Side-chain changes in a minibinder against a DUF2442 domain-containing protein

The starting design was a helical minibinder of 85 residues, with no clearly defined position on its target, a DUF2442 domain-containing protein from Alphaproteobacteria. All structures and changes in binding described here were predicted by computation, and none was observed in an experiment.

Target sequence: MAELTDAAIDAALERGRLAHAQEPRAAAARYDRGEGLVIVDLENGCVFAFPPRLVAGLDGATADQLAAVRILGRGYGLHWEELDVDLSLPGLMAGRFGPGI

Starting binder sequence: SFASIEALKAAVKKIIAEVDRSNISKKNKKKIKRVLKRMLAQSTMKEILQMASGFGKLLAEIREKSKTQNKSMMRVAEMLLALMA

The predicted pose of the binder on its target:
């Protein structure tokens, strides 16, 4: 779980300064009921998939609730309004699925 | 995208106003506004956009105590990252 500390801010600003070519963004996100996976299509053509049980707040959600995923930040975030769960794409791509995102 | 640094800074000022209206905690509002004001002080669009990218991604991971505060935080993150489009 990330805290908004001065150190975290400084690190984030430094990462922004060091950013290379455009990072992959989510072009679409959906819940695949047959596989039980959240599917994220990236703008570069790659696909990222993960089971919702890895994310606190999505474990135990109904298929209808999971299907309501929205893309935020023009592809840098995912949001489930009813469940009040927000995931960052950079976090997910770094393998952060645990409690507190 | 933005045609000028002045248009980009106007968009940043709009984000400051959104933070002010939000229910984000006072502690986090102060830190967020400090960064947004530093963005306004930059001389180039590139510097402002690099800051928006890094800071927007951080804010997308921050959690407040309540669900409605977390929605407000994500909206601010979304506005920052949208500057990049």
């Amino acid at each position: 779980m990330a805290e908004l500390t001065d150190a975290a801010i400084d690190a984030a600003l430094e990462r922004g300064r060091l950013a290379h070519a455009q990072e992959p963004r989510a072009a679409a996100a959906r819940y695949d009921r047959g596989e039980g996976l959240v599917i994220v299509d990236l703008e570069n053509g790659c696909v990222f998939a993960f089971p919702p049980r890895l994310v606190a707040g999505l474990d135990g959600a109904t298929a209808d609730q999971l299907a309501a995923v929205r893309i935020l930040g023009r592809g840098y975030g995912l949001h489930w309004e009813e469940l009040d769960v927000d995931l960052s794409l950079p976090g997910l791509m770094a393998g952060r699925f645990g409690p507190g995102i | 995208s933005f045609a000028s640094i002045e248009a980009l800074k106007a968009a940043v000022k709009k984000i400051i106003a959104e933070v002010d209206r939000s229910n984000i905690s006072k502690k986090n509002k102060k830190k967020i506004k400090r960064v947004l004001k530093r963005m306004l002080a930059q001389s180039t669009m590139k510097e402002i956009l690099q800051m928006a990218s890094g800071f927007g991604k951080l804010l997308a991971e921050i959690r407040e105590k309540s669900k409605t505060q977390n929605k407000s935080m994500m909206r601010v993150a979304e506005m920052l990252l949208a500057l990049m489009a």

Each step made one or more changes to the binder and was compared with the running best, which at first was the starting design.

Step 1. Q50->E introduced a negative charge in binder helix 3, where the glutamine had no assignable contacts. Affinity was expected to stay about the same, and the change was not kept. The binder still lacked a settled position, so there were no contacts to interpret.

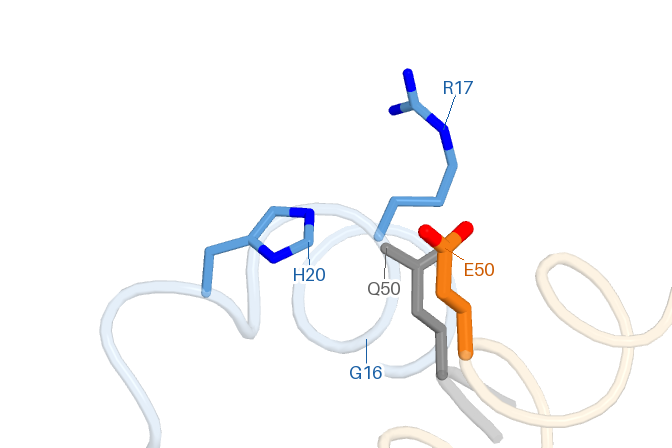
Q50->E with target G16, R17 and H20, showing the old side chain in gray, the new one in orange and target residues in blue. Each close-up shows one of several predicted models, with close polar atoms joined by dashes; the description keeps to bonds found in a majority of the models.

Step 2. R63->K exchanged one positive side chain for another in helix 3, again at a position with no assignable partner. No appreciable shift in affinity was expected, and the starting design remained the running best. The lysine lay against target M1, a contact that apparently added little.

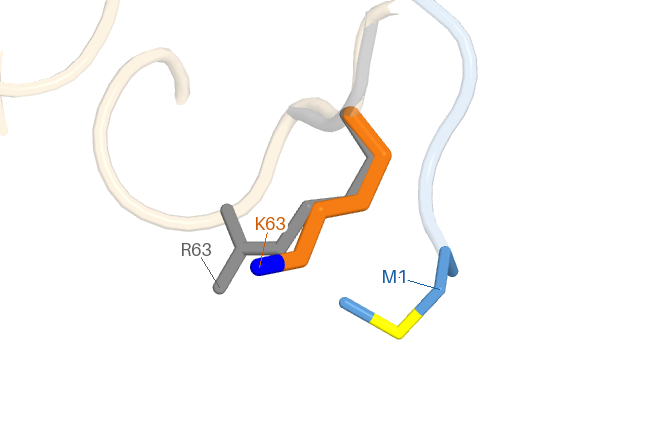
R63->K beside target M1, with the old binder superimposed on the new pose.

Step 3. A60->F + A82->R enlarged alanines in helices 3 and 4, neither of which had a defined contact. The pair was expected to enhance affinity greatly and became the running best. The binder now had a definite position, with F60 nestled against target L72, Y76, D86, L87 and S88, while binder R82 only grazed target L72. An aromatic ring covering this partly nonpolar patch was a plausible anchor, although this step did not separate the two changes.

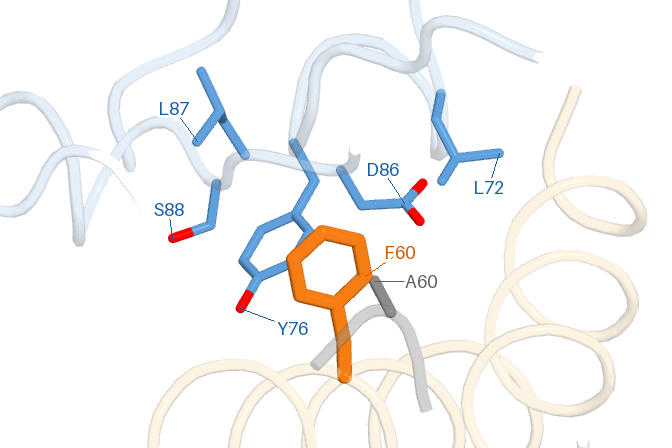
A60->F with target L72, Y76, D86, L87 and S88.

Step 4. L59->V shortened a helix 3 side chain that rested on target L4. This was expected to reduce affinity, so leucine stayed. Valine kept no consistent contact with the target, probably because it was too short to reach. A new salt bridge from binder K31 to target D6 evidently did not compensate.

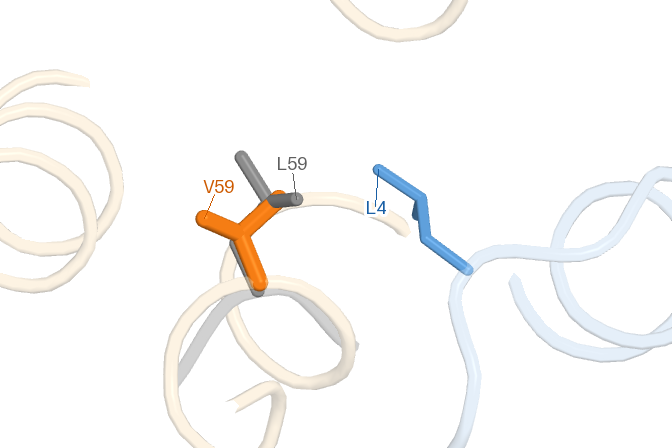
L59->V shown with target L4.

Step 5. M51->Q + F55->I altered helix 3 residues that lay against target L13 and I9, respectively. A large reduction in affinity was expected, and the pair was dropped. The binder could no longer be placed reliably. A polar amide and a smaller, β-branched side chain may have covered the nonpolar face of the target helix poorly, but their separate effects were unknown.

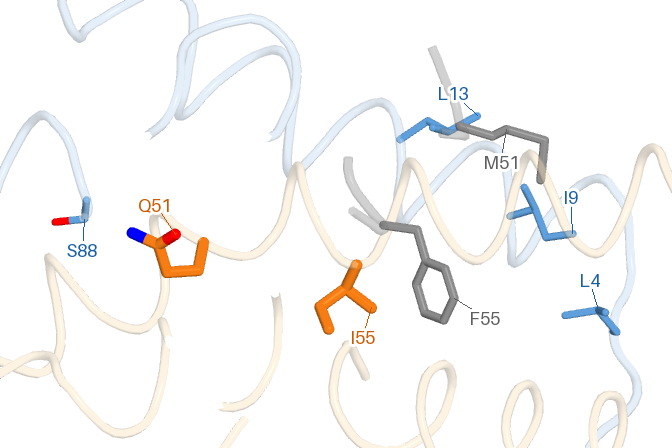
M51->Q + F55->I with target L4, I9, L13 and S88.

Step 6. K57->S + I62->L also fell in helix 3. The lysine had formed a salt bridge with target E23 and leaned on Y76, while the isoleucine touched target A2 and L4. The combination was expected to reduce affinity sharply and was set aside. Serine still met target Y76 and leucine still met target L4, but the salt bridge and the A2 contact were gone. Either loss could have contributed.

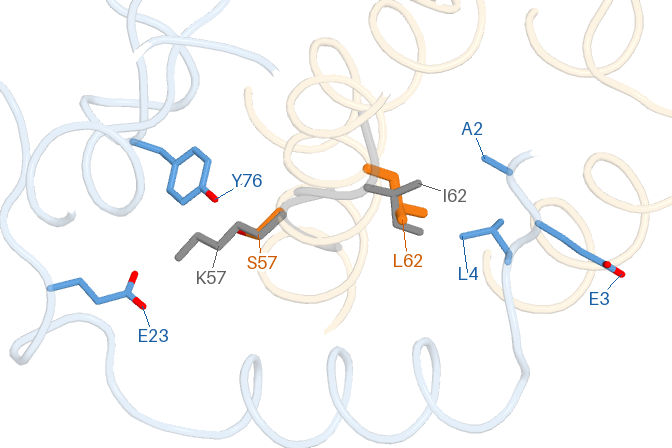
K57->S + I62->L with target A2, E3, L4, E23 and Y76.

Step 7. K57->R + F60->M + M74->E replaced the lysine paired with target E23, the ring on the patch around target Y76, and a helix 4 methionine lying on target D86. Expected affinity fell steeply, leaving the running best unchanged. No dependable binding arrangement emerged. Losing the flat ring and bringing a carboxylate near target D86 were both plausible causes.

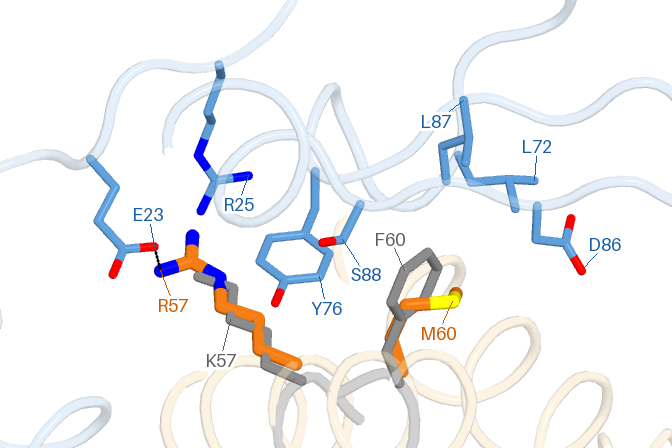
K57->R + F60->M with target E23, R25, L72, Y76, D86, L87 and S88.

Step 8. V35->W + K57->S + E64->S spanned helices 2 and 3. The valine had touched target I9, and the lysine target E23 and Y76. The glutamate had hydrogen-bonded to the backbone and side chain of target S88 and formed a salt bridge with R96. Together the changes were expected to reduce affinity greatly, and none was kept. The binder's position became uncertain, perhaps because tryptophan crowded the target helix while the serines gave up charge pairing.

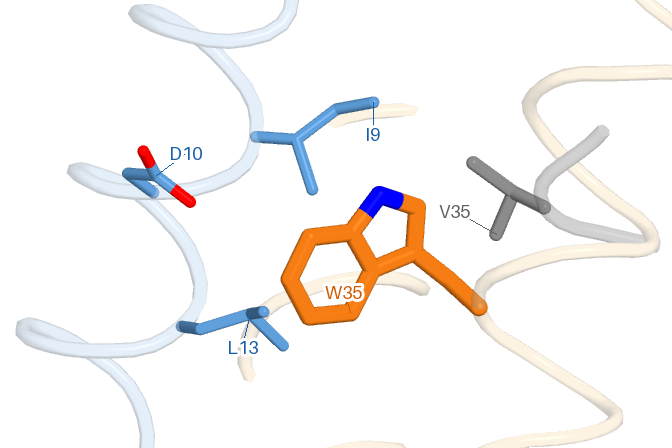
V35->W with target I9, D10 and L13.

Step 9. K31->R + G54->L + F55->W added bulk to helices 2 and 3. The lysine had rested on target L4 and hydrogen-bonded to its backbone, the glycine had skimmed target A12 and G16, and the phenylalanine had met target I9. Much lower affinity was expected, and the variant was discarded. It had no well-defined seat on the target. There may have been too little room beside the target helix, though no single change could be blamed.

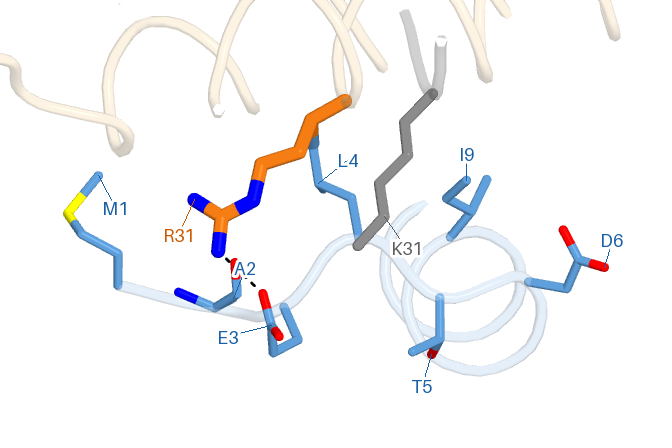
K31->R with target M1 through D6 and I9.

Step 10. N28->W + K31->V changed helix 2 residues that both touched target L4, the lysine also bonding to its backbone. The pair was expected to reduce affinity and was not retained. Both new side chains still met target L4, and binder E61 gained a salt bridge with target R15. Valine's side chain could not donate the hydrogen bond, however, which may have been part of the cost.

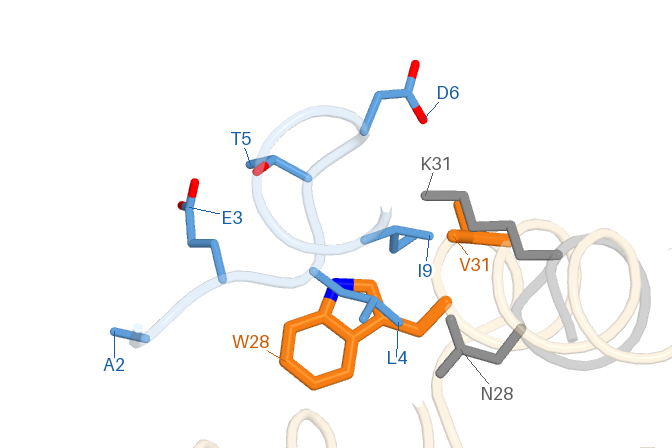
N28->W + K31->V with target A2 through D6 and I9.

Step 11. E64->D removed one methylene from the helix 3 glutamate that engaged target S88 and R96. Reduced affinity was expected, so glutamate remained. Aspartate held no lasting target contact. Elsewhere, binder L81 lost contact with target Y76, while binder E61 gained a hydrogen bond to that tyrosine. Since the charge was unchanged, the result suggested that reach mattered at position 64.

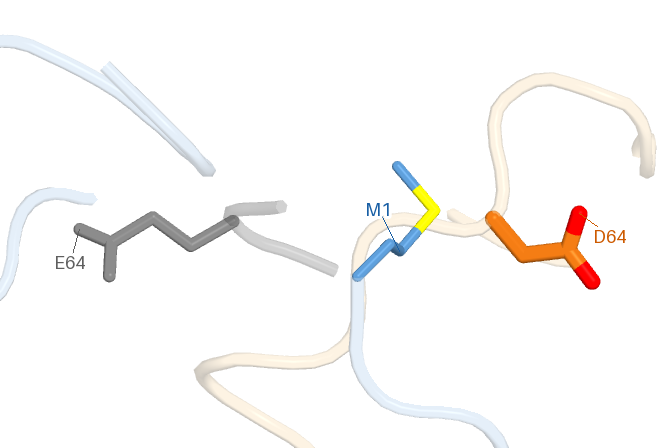
E64->D and target M1, with the old binder superimposed on the new pose.

Step 12. A85->D placed an acidic side chain at the binder's C-terminus, where alanine had only brushed target R74. The change was expected to enhance affinity and entered the running best. Aspartate sat against target G73 and hydrogen-bonded to the backbone of G73 and R74. Loops often leave backbone groups free for bonding, and engaging these probably secured the end of the binder.

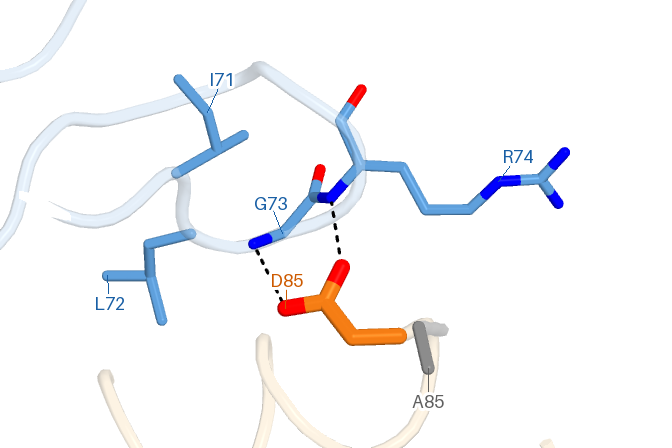
A85->D with target I71, L72, G73 and R74.

Step 13. K71->P + M84->L altered both ends of helix 4, where the lysine formed a salt bridge with target D84 and the methionine lay on target G73 and R74. Affinity was expected to be essentially unchanged, and neither change was carried forward. Proline lost the salt bridge, whereas leucine preserved the loop contacts and made a hydrogen bond to target R74 through its own backbone. The effects may have cancelled, or both may have been small.

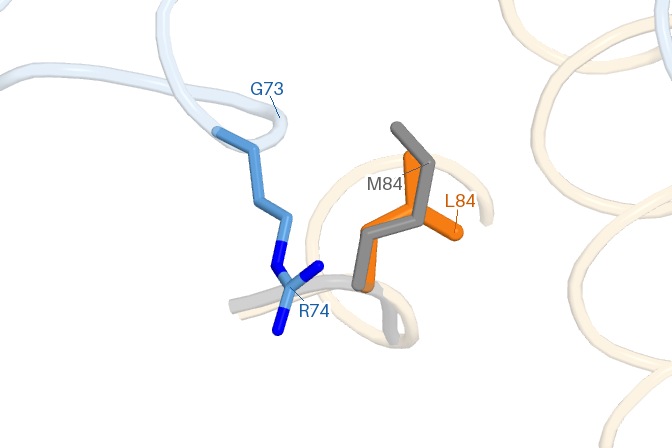
M84->L with target G73 and R74.

Step 14. F60->N put a small polar amide in place of the helix 3 ring that covered target L72, Y76, D86, L87 and S88. This alone was expected to reduce affinity severely, and phenylalanine stayed. The binder no longer took up a clear position. Because nothing else had changed, the result supported the inference that a broad nonpolar side chain here anchored the interface.

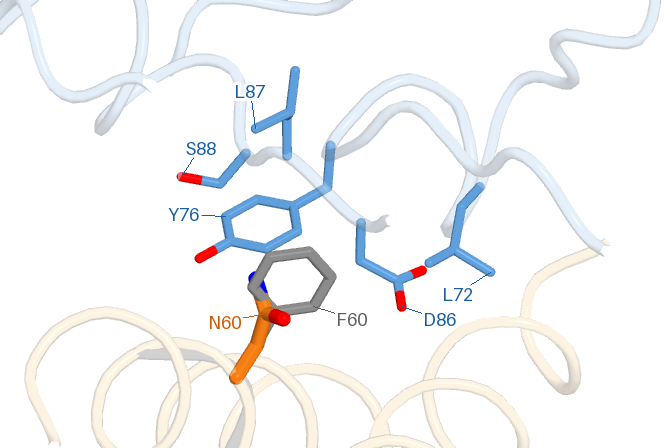
F60->N with target L72, Y76, D86, L87 and S88, the variant superimposed on the earlier design's pose.

Step 15. R63->Y replaced a helix 3 arginine that rested on target P99. Enhanced affinity was expected, and the variant became the running best. Tyrosine kept the same partner, and aromatic rings often fit well against proline, which may explain the benefit. Contacts also shifted in helix 4: binder K71 gained a hydrogen bond to the backbone of target D84, and binder E78 traded contact with target D86 for L72.

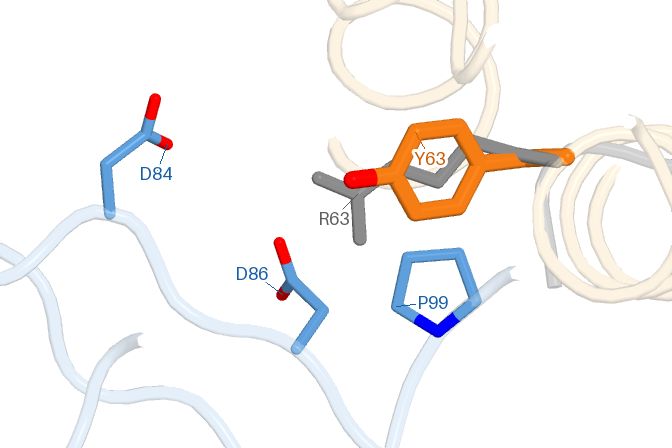
R63->Y with target D84, D86 and P99.

Step 16. E78->R reversed a charge in helix 4. The glutamate had touched target L72 and H79 and hydrogen-bonded to the latter, but lay near the target's similarly charged E81 and D86. The change was expected to leave affinity about level, so the running best stood. Arginine touched target L72, H79 and D86 and formed salt bridges with D84 and D86. The contacts did not explain why this better charge match brought no gain.

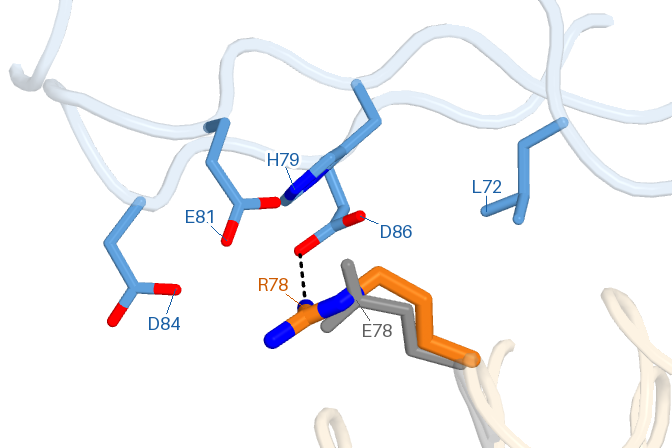
E78->R with target L72, H79, E81, D84 and D86.

Step 17. F55->L + Q69->P + E78->R combined that charge reversal with changes in helix 3 and the following loop. The phenylalanine had lain on target L4 and I9, the glutamine had touched target P99 and bonded to its backbone, and the glutamate sat as before. The set was expected to enhance affinity, and all three changes joined the running best. Leucine only grazed target L13, while binder K31 gained contact with target I9 and binder V35 moved from target I9 to L13. Proline stayed against target P99, and arginine again paired with target D84 and D86. Since E78->R alone had been neutral, the gain probably involved a stiffer loop, repacking along the target helix, or the changes acting together.

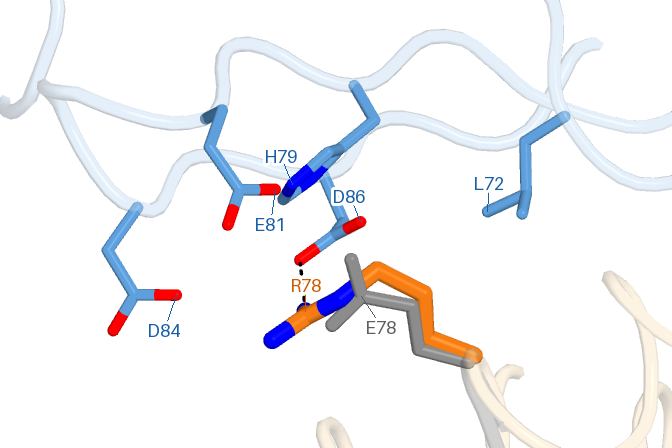
E78->R in the combined variant, with target L72, H79, E81, D84 and D86.

Step 18. K57->H + R78->I + D85->E changed the lysine paired with target E23, the arginine paired with target D84 and D86, and the aspartate bonded to the backbone of target G73 and R74. This set was expected to reduce affinity and was not adopted. Histidine hydrogen-bonded to target H20 and E23, isoleucine touched only target L72, and glutamate merely skimmed target I71 through G73. Binder Q50 and S53 gained hydrogen bonds to target R17 and H20, respectively, but these apparently did not offset the lost salt bridges and loop bonds.

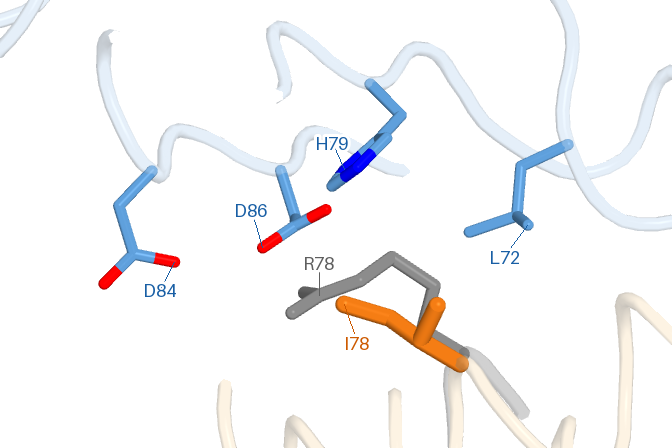
R78->I with target L72, H79, D84 and D86.

Step 19. R78->M removed the charge from the helix 4 side chain that lay across target L72 and H79 and paired with D84 and D86. A reduction in affinity was expected, and arginine was retained. Methionine kept the contacts with target L72 and H79 but made no polar bond. Glutamate and arginine, which had fared alike, each made polar contacts here, suggesting that nonpolar contact alone served this position less well.

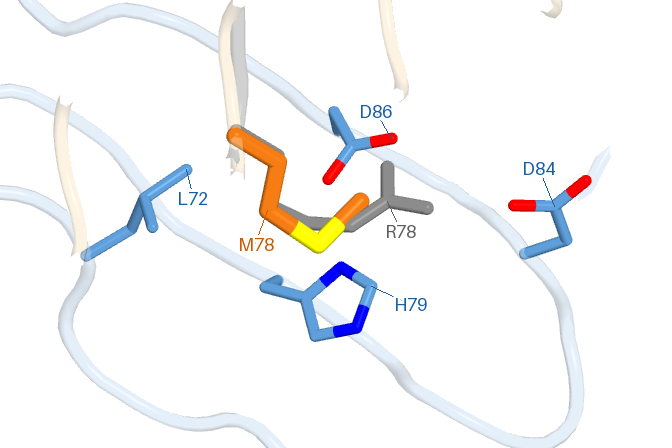
R78->M with target L72, H79, D84 and D86.

The best design overall came from step 17 and was expected to have far higher affinity than the start. It carried F55->L + A60->F + R63->Y + Q69->P + E78->R + A82->R + A85->D.

Final binder sequence: SFASIEALKAAVKKIIAEVDRSNISKKNKKKIKRVLKRMLAQSTMKEILQMASGLGKLLFEIYEKSKTPNKSMMRVARMLLRLMD

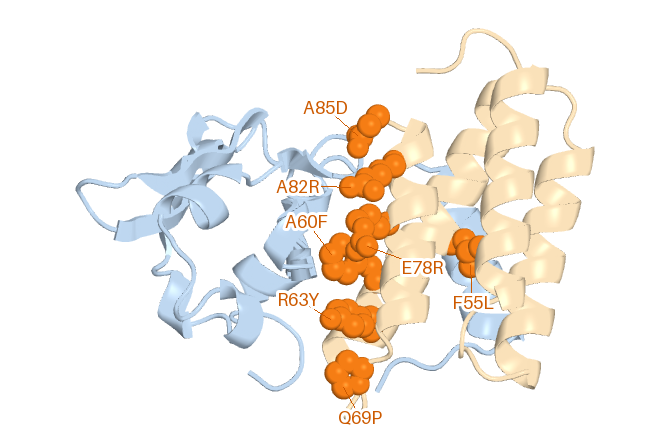
The final complex, with the target in pale blue, the binder in pale orange and side chains that differ from the start as orange spheres.

For this target, the predictions favored an aromatic ring at binder position 60 against the patch around target Y76, and tyrosine at 63 against target P99. They also favored leucine at binder position 59 to reach target L4, glutamate at 64 to reach target S88 and R96, and aspartate at 85 to bond with the backbone of target G73 and R74. Each preference was supported by a single change. At binder position 78, arginine facing target D84 and D86 was preferred to methionine, although by itself it was no better than glutamate.

Other preferences rested on combined changes and were less certain. The favored design kept nonpolar V35 and M51 against the target helix, K31 on the backbone of target L4, and K57 paired with target E23. It also had leucine at 55, proline at 69 and arginine at 82, the last ultimately bonding to target H79 and E81. The predictions argued against a small polar residue at binder position 60, shorter side chains at 59 or 64, and combinations that added bulk beside the target helix or removed the salt bridge to target E23.